# A Minibinder on the Helical Face of a Sigma-70 Region 2 Domain

A phenylalanine stands out on one helical face of the target, an RNA polymerase sigma-70 region 2 domain-containing protein from Micrococcales. Its ring lies among other nonpolar side chains, with acidic residues and an arginine nearby. An 80-residue minibinder was varied against this site, and each design was compared with the parent, the best design up to that point. All structures and outcomes described here were computed, and none was measured in an experiment.

Target sequence, possibly one domain of the protein: MSTDNEIIERSRESPGAFAEVFDRHARTVHRYAARRLDAGVADDVMSETFLVAFERRTAFDGSANALPWLLGIATNLIKKHAPLEARAWKGNFQC

Starting binder: MREDVKRLFRALLRYGGLSAREIFSLIEAFIPYIREGKESEIQSLLDEFERYAEEGNIEEARKILKEIMKILREFREERQ

Structure prediction before any mutation:
Amino acid sequence: MSTDNEIIERSRESPGAFAEVFDRHARTVHRYAARRLDAGVADDVMSETFLVAFERRTAFDGSANALPWLLGIATNLIKKHAPLEARAWKGNFQC
Amino acid sequence: MREDVKRLFRALLRYGGLSAREIFSLIEAFIPYIREGKESEIQSLLDEFERYAEEGNIEEARKILKEIMKILREFREERQ
């Protein structure tokens, strides 16, 4: 069974190999985003996380498990979407 | 540029007619095409693909996707 590092290294020459990282972690990244955002936005954060990871795959640090790296990317994307939505939810509870 | 890559990726996931392996291979081919400043040549195909994929019109989406893939293949061959 290949580690995430081994898969990501192969994906530099064979881009389709990155699909295995997506298949392994997409549900976890989606749940992470969905705990913080509305469902439609969470879907967008999940897909954008893997696109960013794919584009930056040559900068991956070589860890056997890419999940912390993916969640770091997702966290940054959540911050870009969340400030107004989180404030809106807090405000709405007083209506 | 970056926005076009995001739009294509999301549309490909919605379309559902390609495996994840095929999707990432296509994205890798698309990035250099956009970097060459050729997006105006493909922009209406991208807009149509996104629209058909969102509407669930899989037959028309597939036809547009085939045209996009041919353009990207020809671009790669020109650089060989």

## The contact helices

The binder met the target with its first two helices. The first design introduced V5T/A20V. Binder V5, on helix 1, had rested against target L51, and A20, on helix 2, against target A19. This design was predicted to bind better and became the parent. T5 kept the L51 contact, V20 reached F22 as well as A19, and binder R10 gained a salt bridge with target D44. The larger valine probably covered more nonpolar surface, although neither mutation was tested alone.

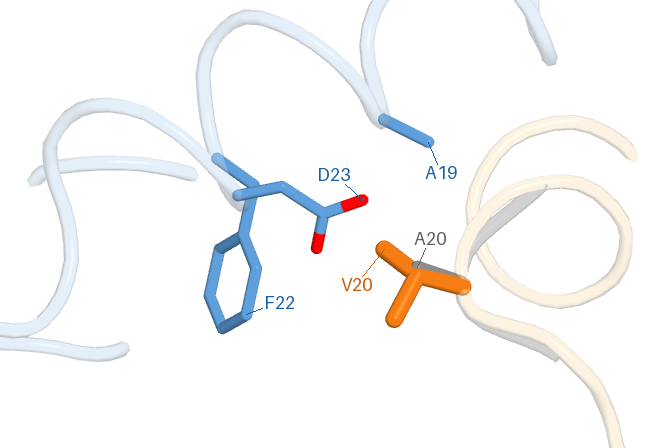
A20V beside target A19, F22 and D23, with the old side chain in gray, the new one in orange and target residues in blue. Dashes in these pictures mark polar contacts in a single prediction; some don't hold up in repeat predictions, and the text doesn't count them.

F24L/I27K altered the middle of helix 2, where F24 nestled among target F18, A19, F22 and F54, and I27 leaned on F54. Predicted binding was far worse, and no reliable bound arrangement emerged. Leucine offers less surface than an aromatic ring, and lysine would bring a charge to a nonpolar patch, so either could have been responsible.

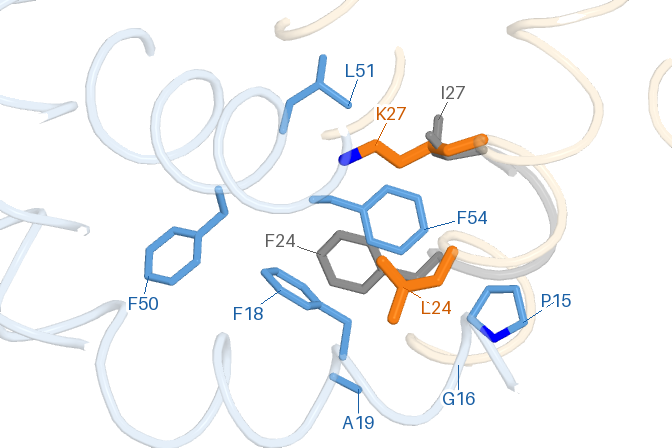
F24L/I27K with target F18, A19, F50, L51 and F54.

## The charged margins

R10I/I31R exchanged charged and nonpolar side chains at the edges of the site. Binder R10 had formed the salt bridge with target D44, while I31 only grazed target E55. The design was predicted to bind better and took over as parent, now carrying V5T/R10I/A20V/I31R. I10 merely brushed D44 and S47, but binder R14 took up the pairing with D44. Binder M1 settled against E48, and K6 lost touch with L51. The rearrangement along helix 1 may have helped. R31 lay near the like charge of target R57, so its own contacts did not explain the gain.

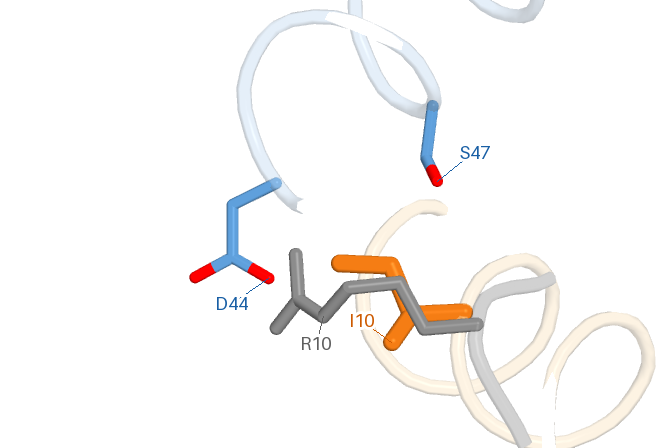
R10I with target D44 and S47.

## Positions away from the target

R2H/Y33A changed a loop residue and a helix 2 residue, neither in steady contact with the target. The prediction was for worse binding. The replacements made no lasting contact either, leaving the interface without an explanation, though losing the large tyrosine may have affected the binder's own fold.

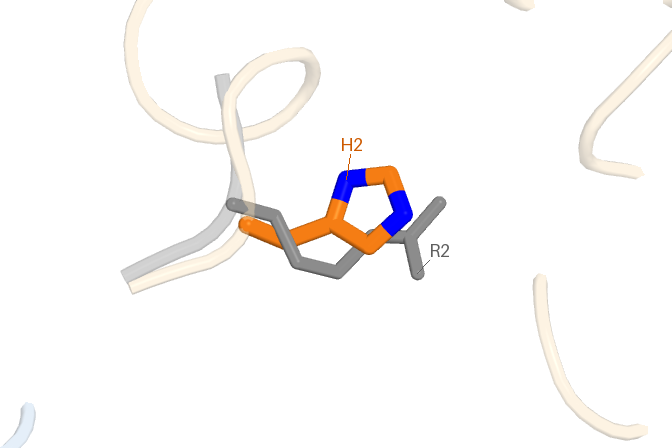
R2H, with no target residue close enough to be drawn.

A53I/I64T lay on binder helices 3 and 4, where the original residues also had no persistent target contact. This design was predicted to bind about as well as the parent, which was retained. Both new side chains stayed clear of the interface, consistent with the neutral result.

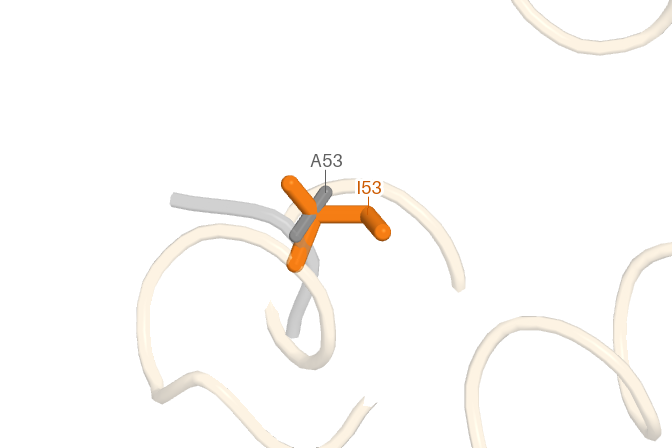
A53I, with no target residue near enough to appear.

## The aromatic patch and its neighbors

V20I/E28R came next. Binder V20 had touched target A19 and F22, while E28 lay against P15 and F54 and formed a salt bridge with R57. The design was predicted to bind far worse and could not be placed on the target with confidence. Reversing the charge facing R57 would turn attraction into repulsion, though crowding by I20 could also have contributed.

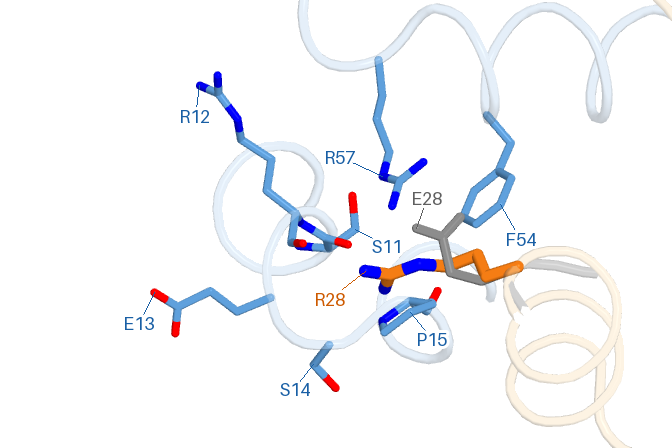
E28R with target P15, F54 and R57.

On helix 1, F9D/L13M replaced the ring that covered target S47 and L51 and the leucine that met F22 and S47. Modelled binding was far worse, with no dependable position for the binder. Aspartate is costly to strip of water and was probably a poor partner for L51.

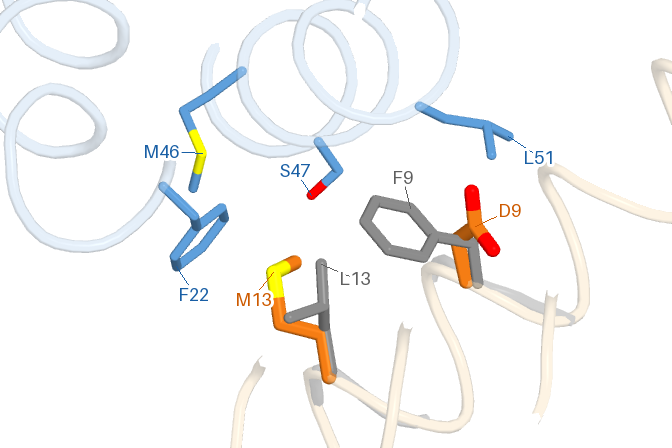
F9D/L13M with target F22, S47 and L51.

F24M/I27F returned to the binder's ring among F18, A19, F22 and F54 and to the isoleucine beside F54. This design, too, was predicted to bind far worse, and its placement was uncertain. Both replacements were nonpolar, which suggested that shape mattered here: a ring at 27 did not make up for a flexible chain at 24.

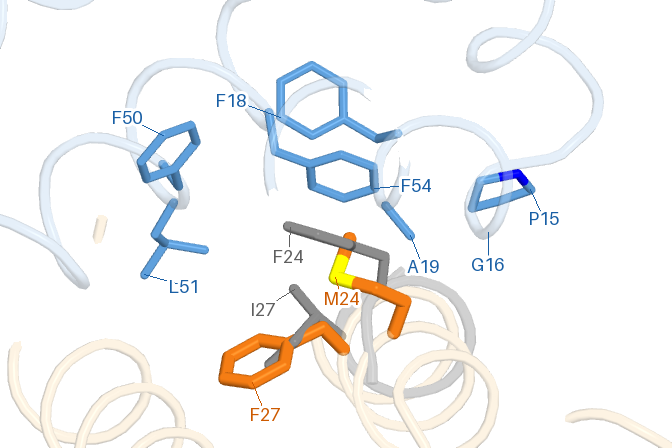
F24M/I27F with target F18, A19, F50, L51 and F54.

R14D/F24W changed the arginine paired with target D44 and enlarged the ring seated in the aromatic patch. Far worse binding was predicted, without a well-defined complex. Tryptophan may have been too bulky, but D14 also put a negative charge where D44 had found a positive one, so the causes could not be separated.

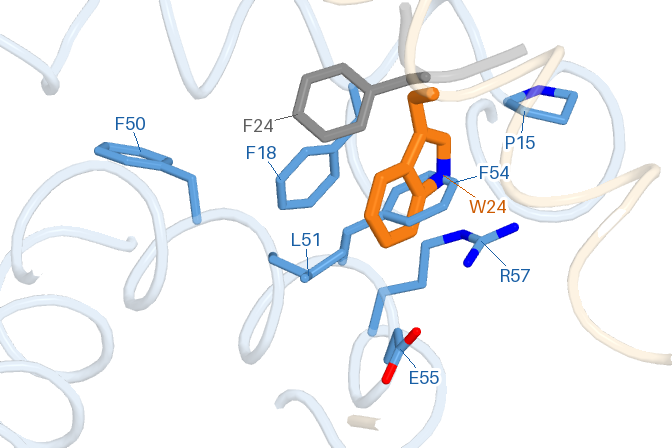
F24W with target F18, F50, L51 and F54.

## The helix lined by D44, L51 and F54

In I10M/I27L, the residues replaced were I10, in light contact with target D44 and S47, and I27, which rested on F54. The design was predicted to bind far worse. M10 lay against S47 and E48, and L27 against L51 and F54, while binder R21 lost its contact with A19. The new contacts did not account for the decline, although the loss at A19 hinted that helix 2 had shifted.

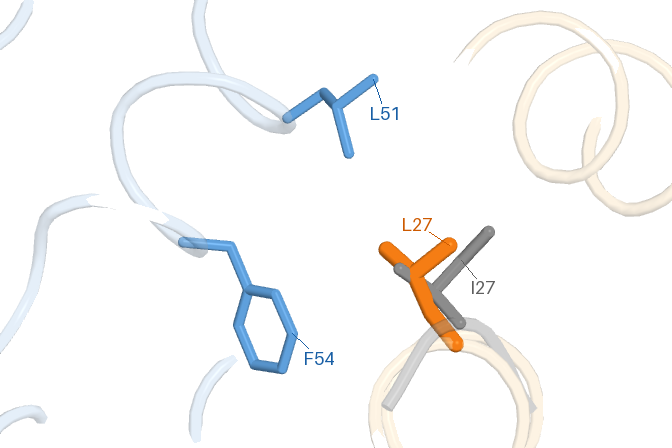
I27L with target L51 and F54.

F9N/R21Y removed the binder's ring from S47 and L51 and its arginine from target G16 and A19. Predicted binding fell far below the parent's, and no convincing complex formed in the model. The small, polar asparagine probably covered L51 poorly, and a rigid tyrosine may not have fitted where the flexible arginine had lain.

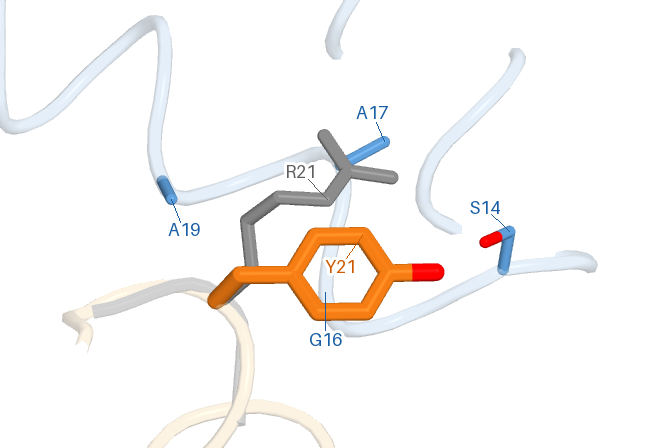
R21Y with target S14, G16, A17 and A19.

F9M/L13V again addressed F9, over S47 and L51, and L13, against F22 and S47. The binder was predicted to bind far worse and found no trustworthy orientation. Nonpolar character alone was apparently insufficient, since methionine lacks the ring's flat face and valine has less reach than leucine.

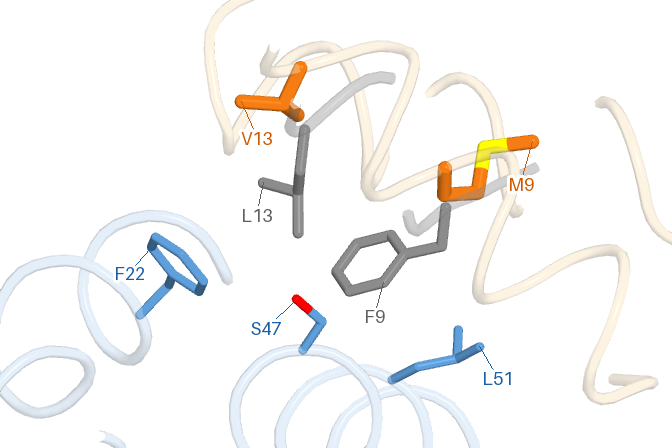
F9M/L13V with target F22, S47 and L51.

I10R/I27L put arginine back in place of the isoleucine that skimmed D44 and S47, and again replaced I27 beside F54. This design was predicted to bind worse. R10 regained D44 and K6 regained L51, but the R14–D44 bridge and the M1–E48 and E28–F54 contacts disappeared. L27 only grazed L51 and F54. The two arginines seemed to be alternative partners for D44, so restoring one added no net pairing. Both designs containing I27L declined, which cast suspicion on the leucine without proving it responsible.

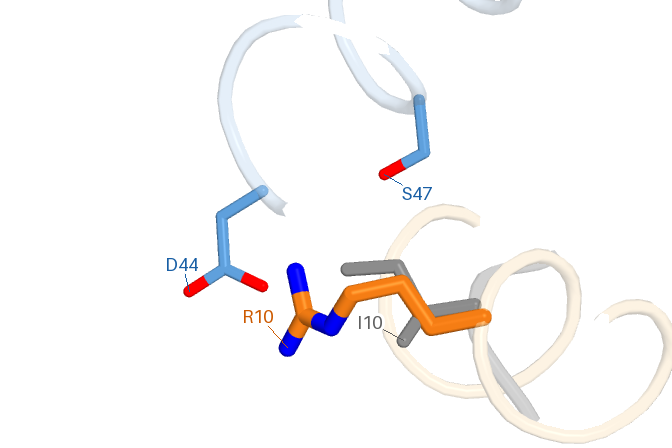
I10R with target D44 and S47.

T5Y/F9S changed binder T5, which touched target L51, and F9, which touched S47 and L51. The computed result was far worse binding. Y5 lay against E55 instead, S9 kept only L51, and the M1–E48 and R21–A19 contacts were lost. The new ring evidently did not substitute for the old one, and L51 was probably left less well covered.

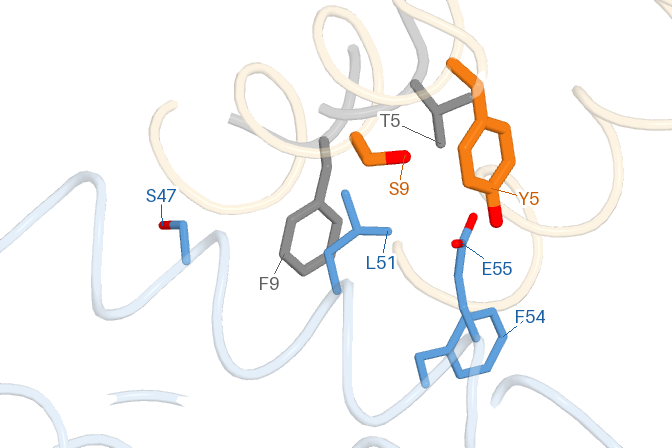
T5Y/F9S with target S47, L51, F54 and E55.

K6E/F9K replaced the lysine that formed a salt bridge with target E48, together with the ring over S47 and L51. It was predicted to bind far worse, with no credible docked structure. E6 would be expected to repel E48, while K9 would bring a charge against the nonpolar L51.

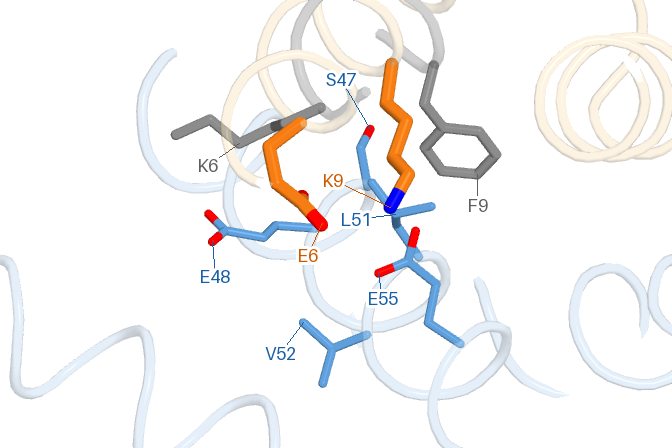
K6E/F9K with target S47, E48, L51, V52 and E55.

## The P15 and R57 edge

R21M/E28V substituted nonpolar residues for binder R21, beside target G16 and A19, and E28, which touched P15 and F54 and paired with R57. Here the prediction was far worse binding, and the binder's position was unresolved. Like arginine before it, valine at 28 could not pair with R57, a plausible shared cause, although R21M may also have mattered.

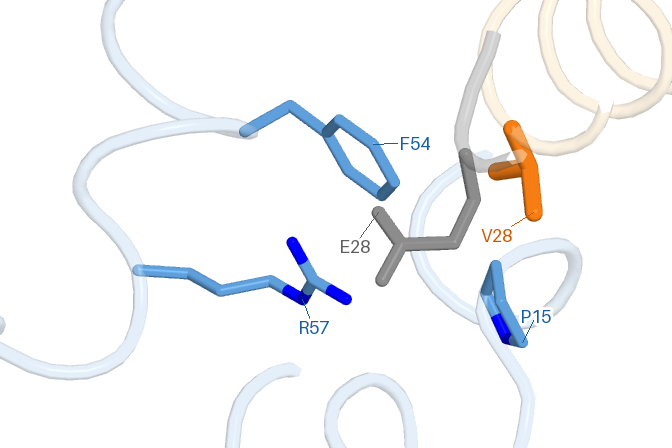
E28V with target P15, F54 and R57.

## What the target asks of a binder

The best design overall was the third, carrying V5T/R10I/A20V/I31R. It was predicted to bind better than the starting binder, with a confidently modelled interface.

Final binder: MREDTKRLFIALLRYGGLSVREIFSLIEAFRPYIREGKESEIQSLLDEFERYAEEGNIEEARKILKEIMKILREFREERQ

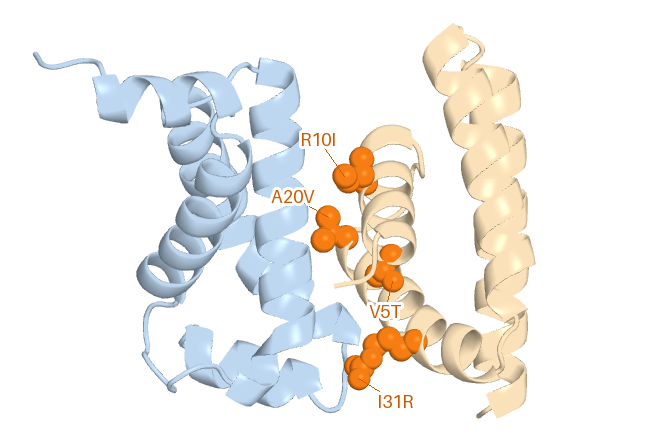
The final complex, with the target in pale blue, the binder in pale orange and side chains that differ from the start as orange spheres.

The predictions favored a closely fitted nonpolar center. Binder F24 sat among target F18, A19, F22 and F54, and F9 covered S47 and L51. Every design replacing either phenylalanine was predicted to bind far worse, though each also carried a second mutation. Around these rings, the favored side chains were leucine at 13 and valine at 20 against F22, isoleucine at 27 against F54, and a compact residue such as threonine at 5 against L51.

At the margins, the predictions favored complementary charge: binder K6 for target E48, R14 for D44, and E28 for R57, with R21 lying along G16 and A19. I10 and R31 arrived together, and neither was shown to help alone. The changes to avoid were reversing the paired charges, putting polar residues in the center, and assuming that one nonpolar side chain could stand in for another of a different shape.